Design review of a minibinder against the AbiEii toxin

The target is the nucleotidyltransferase AbiEii toxin of a type IV toxin-antitoxin system from Pseudomonadota.

Target sequence: MPAPRLRAYPIYTVIAEKLHAIALLGMTNTRLKDYFDLLVLLDREQLDPELQARAIQATFERRGTLVPDVMPIGLTDAFAHDASRRSLWLAFLKKNELPPDPLAAVVDRVRSALAPALIRAVWLSSQAG

Starting binder sequence: SEELIQELVREEAEDYDDEELLSFARNFLRDAEESDDPSLARAFRVIAKAFLVGILRSIRERR

Predicted starting complex, target first:
């Protein structure tokens, strides 16, 4: 039996698309909802890191961008401690009546959960080329 | 691209009130003034402008 296709597991593609947006937009990213969505998806799902890495590779290839071999700035402390991004985050939490959760803690958890898949995706991209 | 940034920010702007939009715009204008990267500074100005456009649309549509 061939391995399941990524189309059978849309969660991996959803996560990869959000990661792609974070990587593409960097410090210009105003989509703080994506961080909440990623936190929820990565915390509540039993995810296979290999399938996640394949989805990342496929998504970045389709978008015509290289899989980053360094942590995207939107998953770093520089982003998480930036006053303008923290202001957007606080407004998002307030509007959606969500409990206070520091942006830095959310970014750290997303970074930690995705790092293995991202490292693996870099390797997969090097094998494809 | 600046057009992608404009589109994304304008969609998000609909979720916030005018005072929040003004605060976001001021923050990004300050970031643009403080940035050593001209390309990033320009992007921050695009973001700020998109938030301000959201305020102007809200004012015109108020009735």
């Amino acid at each position: 039996m061939p391995a399941p296709r990524l189309r059978a597991y849309p969660i991996y593609t959803v996560i990869a698309e959000k990661l792609h947006a974070i990587a593409l937009l960097g410090m210009t990213n105003t989509r703080l909802k994506d961080y909440f969505d990623l936190l929820v998806l990565l915390d509540r799902e039993q995810l296979d890191p290999e399938l996640q890495a394949r989805a990342i590779q496929a998504t970045f290839e389709r978008r015509g961008t290289l899989v980053p071999d360094v942590m995207p700035i939107g998953l770093t402390d520089a982003f998480a401690h930036d006053a303008s991004r923290r202001s957007l985050w606080l407004a998002f939490l307030k509007k959606n009546e969500l409990p206070p959760d520091p942006l830095a803690a959310v970014v750290d958890r997303v970074r930690s959960a995705l790092a293995p898949a991202l490292i693996r995706a870099v390797w997969l991209s090097s094998q494809a080329g | 691209s600046e057009e992608l940034i404009q589109e994304l920010v304008r969609e998000e702007a609909e979720d916030y009130d005018d005072e929040e939009l003004l605060s976001f715009a001021r923050n990004f204008l300050r970031d643009a003034e403080e940035s050593d990267d001209p390309s990033l500074a320009r992007a921050f100005r695009v973001i700020a402008k998109a938030f301000l456009v959201g305020i102007l649309r809200s004012i015109r549509e108020r009735r």

All structures and outcomes here come from computational prediction, and no binding has been measured.

Trial 1 makes the mutation L8R in the binder's first helix, and the predicted effect is positive. L8 packs against the target's L25 and R31. Arginine keeps both contacts and adds a salt bridge to the target's D34, which probably outweighs having its positive charge near R31. Elsewhere, the binder's E11 pairs with the target's R31, while the binder's N27 loses contact with S84. This design becomes the incumbent.

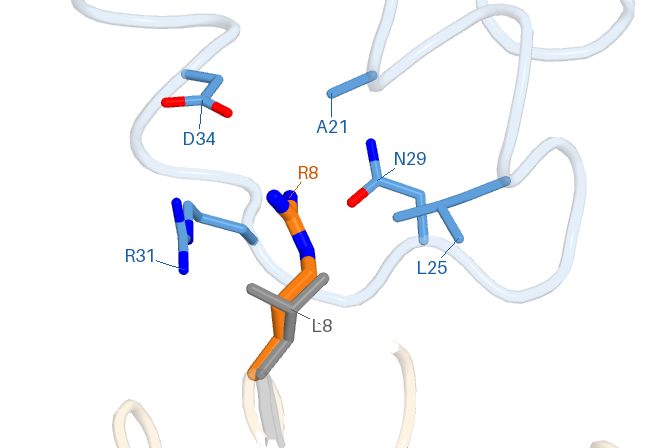
L8R near the target's L25, R31 and D34, with the old side chain in gray, the new one in orange and target residues in blue. In every panel, a dashed line is a polar contact in that particular model; the text counts only contacts that most of the models share.

Trial 2 tries F24N in the second helix, which the calculation strongly disfavors. In the incumbent, the binder's F24 rests on the target's L88 and A91, whereas the variant has no reliably modelled pose. A small polar amide is probably a poor substitute for an aromatic ring on this nonpolar surface. F24 stays.

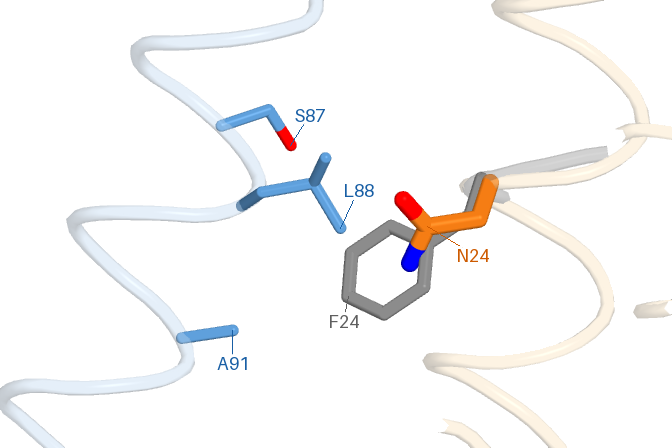
F24N beside the target's S87, L88 and A91, with the variant overlaid on the incumbent's pose.

Trial 3 introduces E20H, also in the second helix, and predicted binding is essentially unchanged. Glutamate only grazes the target's A91, and histidine grazes A91 and K94. The position seems too peripheral for this exchange to matter, and the mutation is not kept.

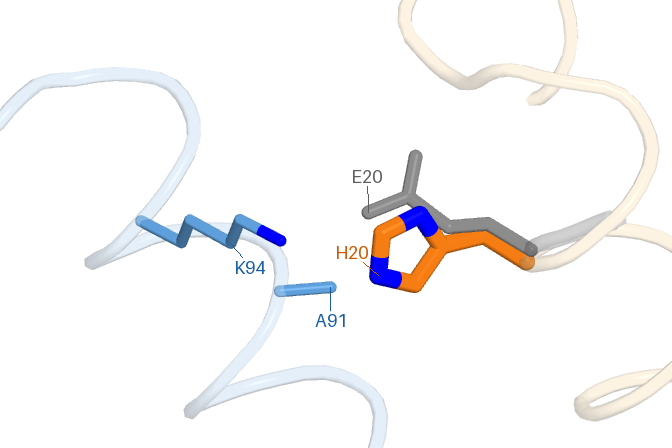
E20H with the target's A91 and K94.

Trial 4 combines R8W+F28D, and the variant is predicted to bind far more weakly. No dependable pose emerges. Tryptophan cannot form the salt bridge that R8 makes with the target's D34, and aspartate puts a charge where the binder's F28 packs among the target's T30, S84, R85 and L88. Either change could be responsible, and both are dropped.

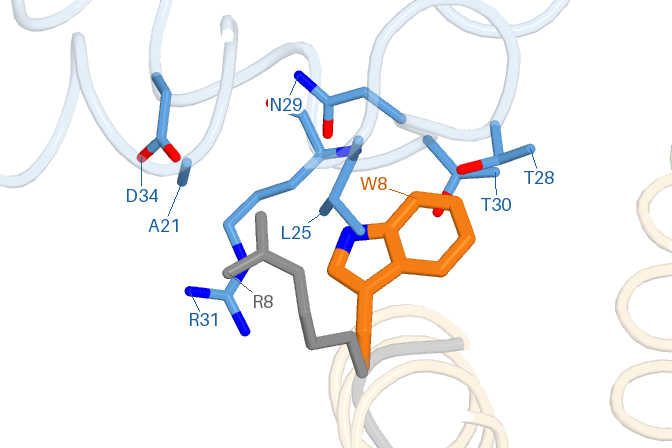
R8W near the target's L25, R31 and D34, with the variant superimposed on the incumbent's pose.

In trial 5, D15E+F24M has a large negative predicted effect. The incumbent's D15 lies against the target's K95 and its F24 against L88 and A91, but the variant cannot be placed with confidence. Glutamate keeps the charge and methionine stays hydrophobic, so both changes look mild. Losing the flat ring at 24 would fit the F24N result, although D15E is not tested separately. The incumbent stands.

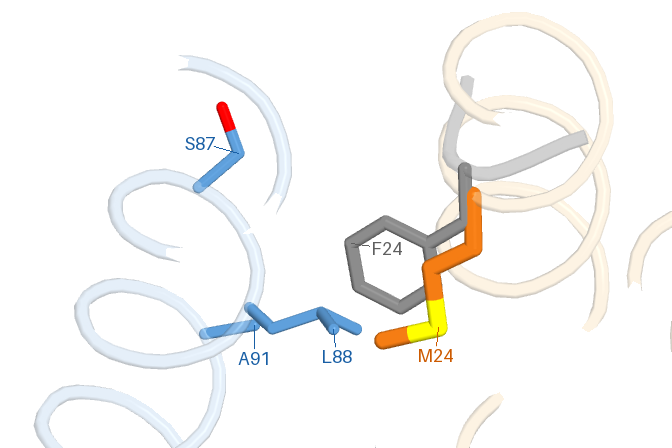
F24M next to the target's S87, L88 and A91.

Trial 6 pairs F28S+D31N in the second helix and is heavily disfavored by the calculation, leaving the pose uncertain. Serine is too small to reproduce the packing of F28. The binder's D31 hydrogen-bonds to the target's S84 and forms a salt bridge with R85, though it also sits near the like-charged D82. Asparagine would remove that repulsion, but the salt bridge too. The two effects cannot be separated, and neither mutation is retained.

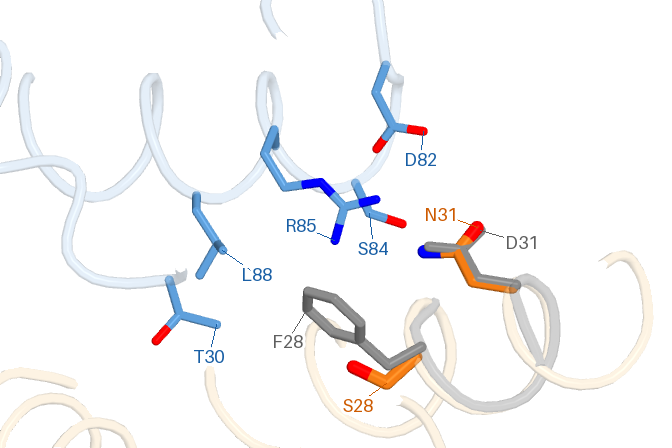
F28S+D31N among the target's T30, D82, S84, R85 and L88, with the variant placed on the incumbent's pose.

Trial 7 tests E12D+D15M in the first helix, and this design is predicted to bind more tightly. E12 packs against and hydrogen-bonds to the target's T30, while the shorter D12 instead packs against the target's R31 and forms a salt bridge with it. M15 keeps the K95 contact of D15 and also reaches the target's F92, whose ring suits a flexible nonpolar neighbor. Either or both may account for the gain, and the pair enters the incumbent.

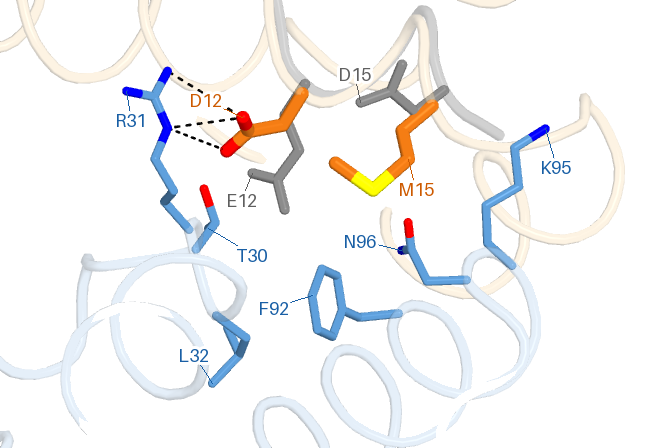
E12D+D15M with the target's T30, R31, F92 and K95.

Trial 8 places Y16K in the loop after the first helix, with a strongly negative predicted effect. Tyrosine packs on the target's A91, while the lysine variant yields no trustworthy pose. It gives up the ring and brings a positive charge toward the target's K95, which may be costly. Y16 is kept.

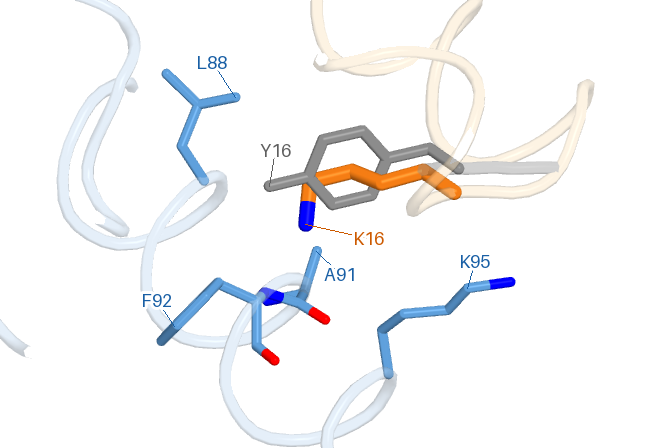
Y16K near the target's L88, A91, F92 and K95, with the variant overlaid on the incumbent's pose.

Trial 9 makes Y16Q+E20M, which is also expected to bind much more weakly. The model again finds no convincing placement. Since the binder's E20 only brushes the target's A91 and tolerated histidine, the loss of Y16 is the likelier cause, though the pairing leaves this open. Glutamine is neutral, so added charge cannot be the common explanation. Both mutations are discarded.

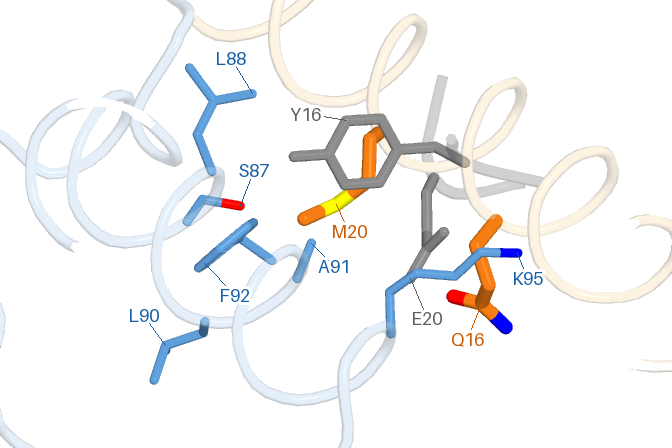
Y16Q+E20M by the target's L88, A91, F92 and K95, with the variant superimposed on the incumbent's pose.

Trial 10 tries Y16F, and the calculation disfavors it by a wide margin. Phenylalanine still packs on the target's A91 and adds F92. Meanwhile, the binder's D12 exchanges its salt bridge with the target's R31 for a hydrogen bond to T30. These contacts do not readily explain so large a drop. All the replacements tried at 16 lack the tyrosine hydroxyl, which suggests that it matters, but no hydrogen bond from it to the target is seen. The incumbent keeps Y16.

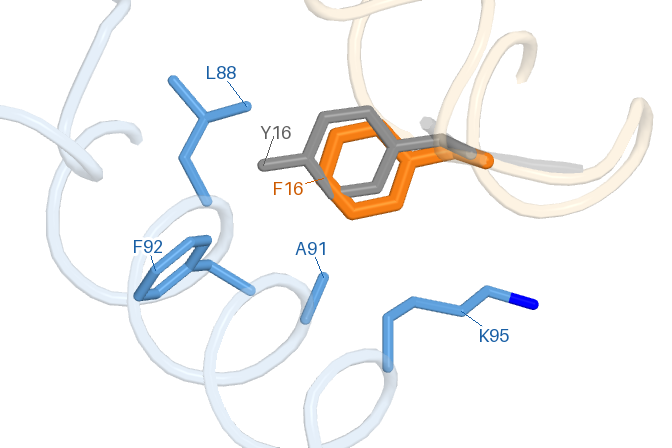
Y16F beside the target's L88, A91, F92 and K95.

Trial 11 changes the binder's N-terminus with S1M, and the calculation favors it. Serine has no persistent contact with the target, whereas methionine packs on the target's L24. The longer nonpolar side chain probably helps by extending the interface onto this leucine. M1 is carried forward.

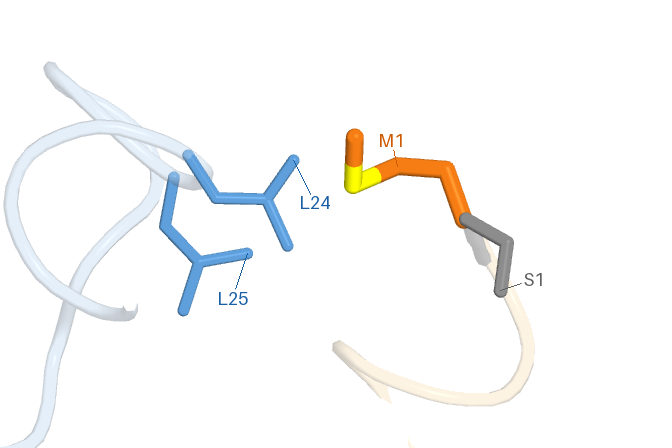
S1M with the target's L24 and L25.

For trial 12, E20D+F44Y, the predicted effect is positive. In the second helix, D20 lightly touches the target's A91 and K94, where E20 touched only A91. In the third helix, F44 packs on the target's M27, but Y44 only skims M27 and R85. The binder's M15 also loses its contact with K95. The contacts offer no clear reason for the gain, and neither mutation can be credited alone. Both join the incumbent.

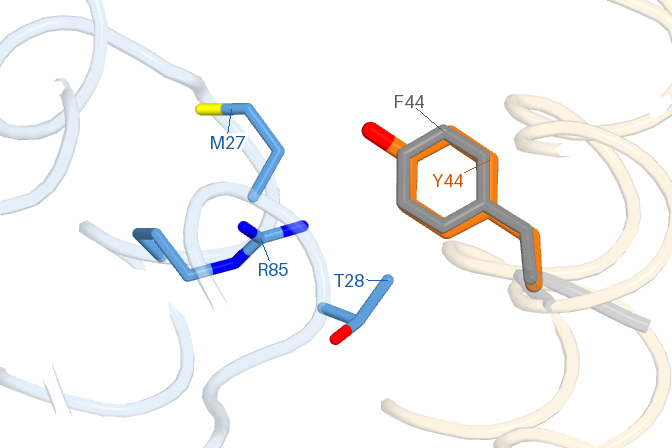
F44Y near the target's M27, T28 and R85.

Trial 13 combines I5Q+F28W, and predicted binding is far weaker. The binder shifts to a different pose. I5 had packed on the target's T28, and F28 on T30, S84, R85 and L88, but neither replacement holds a steady contact. The binder's I47 also comes away from T30. Tryptophan may be too bulky for the site, or glutamine too polar to replace isoleucine. The incumbent is unchanged.

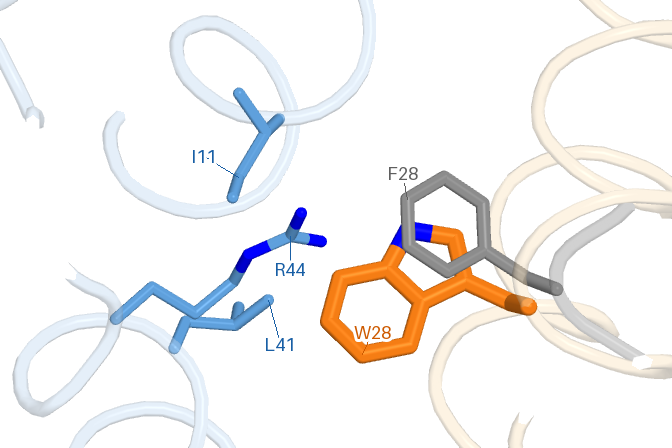
F28W with the target's I11, L41 and R44, showing the incumbent binder overlaid on the variant's pose.

Trial 14 tests S23G+V53E, in the second and third helices, and the predicted effect is neutral. Neither position engages the target consistently, before or after. The binder's R8 gains a backbone hydrogen bond with the target's R31, and D12 gains hydrogen bonds to T30 and the R31 backbone. These additions bring no overall advantage, and the pair is not adopted.

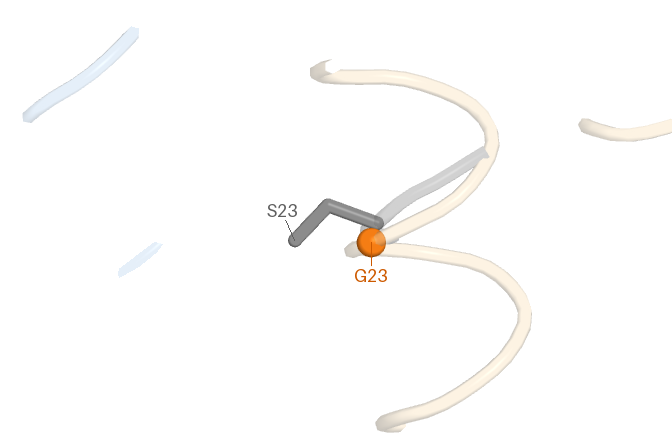
S23G, with no target residue close enough to be drawn.

Trial 15 introduces A43Y in the third helix, which the calculation neither favors nor disfavors. Alanine just reaches the target's T28, and tyrosine packs against it. The binder's F51 also meets the target's T30, and D12 hydrogen-bonds to T30 and the R31 backbone. There is apparently room for a larger residue, but more contact does not improve the prediction. A43 remains.

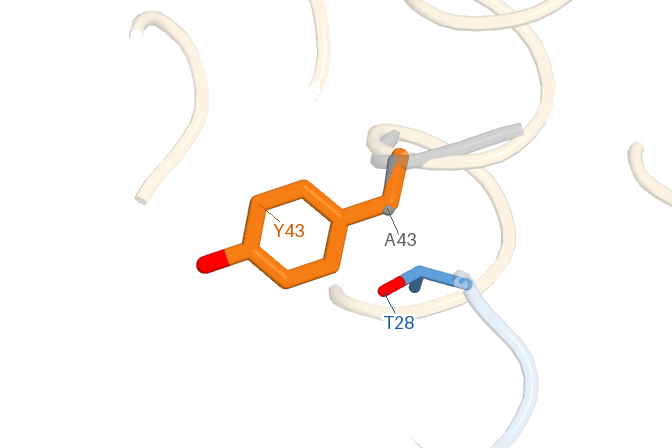
A43Y beside the target's T28.

Trial 16 makes E34R in the binder's second helix, with no appreciable change in predicted binding. Neither side chain has a lasting contact with the target, which probably explains why reversing the charge matters so little. The incumbent is retained.

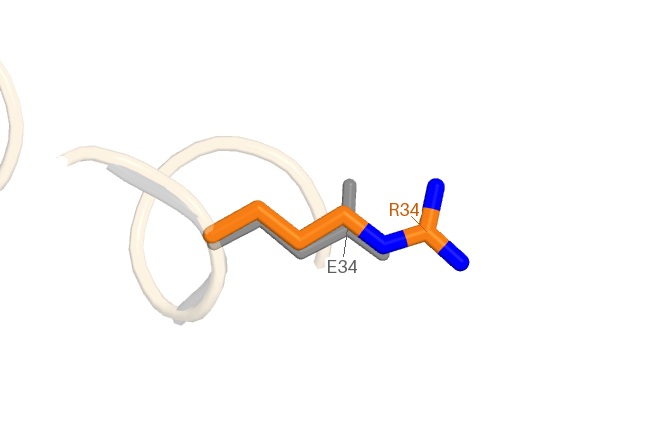
E34R, with no target residue within drawing range.

Trial 17 makes E61R near the end of the third helix and is predicted to bind about as well as the incumbent. Both glutamate and arginine stay clear of the target, so the new charge has no evident partner. The mutation is not kept.

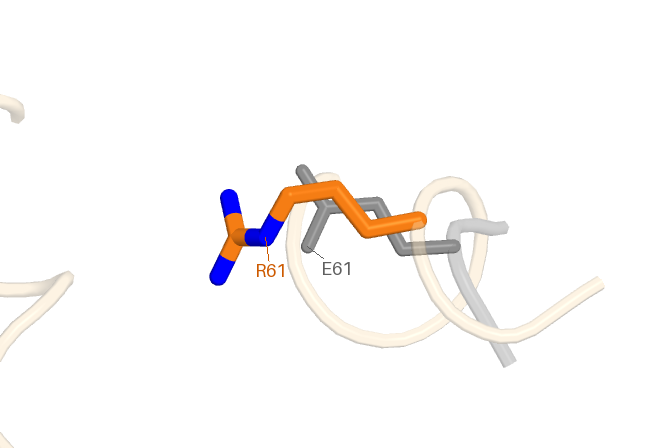
E61R, with no target residue near enough to show.

The best design overall is the incumbent from trial 12, carrying S1M+L8R+E12D+D15M+E20D+F44Y. It is predicted to bind far more tightly than the starting design, and its interface is modelled with confidence.

Final binder sequence: MEELIQERVREDAEMYDDEDLLSFARNFLRDAEESDDPSLARAYRVIAKAFLVGILRSIRERR

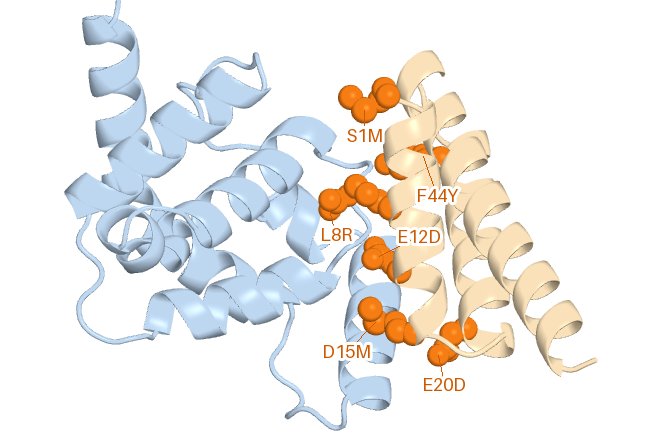
The whole final complex, with the target in pale blue, the binder in pale orange and side chains that differ from the start as orange spheres.

The predictions favor a binder that covers the target's L88, A91 and F92 with aromatic side chains. In this scaffold, Y16 lies on A91 and F92, F24 on L88 and A91, and F28 between T30, S84, R85 and L88, with M15 adding nonpolar contact on F92. Every variant that replaces Y16, F24 or F28 is strongly disfavored, although F28 is only ever changed alongside another residue.

Around the target's R31 and D34, the predictions favor complementary charges. The binder's R8 pairs with D34, packs on L25 and hydrogen-bonds to N29, while its E11 and D12 pair with R31. Nonpolar side chains suit the neighboring surface, with the binder's M1 on L24, I5 on T28, V9 on T30, and I47 on T28 and T30. The binder's D31 supplies a hydrogen bond to S84. D20 and Y44 are favored as a pair, despite making little contact.

The changes to avoid are small, polar or charged replacements for the binder's aromatic residues at 16, 24 and 28, and even phenylalanine for Y16 is disfavored. Extra bulk at binder position 43 and the substitutions tried at 23, 34, 53 and 61, away from the interface, offer no predicted gain.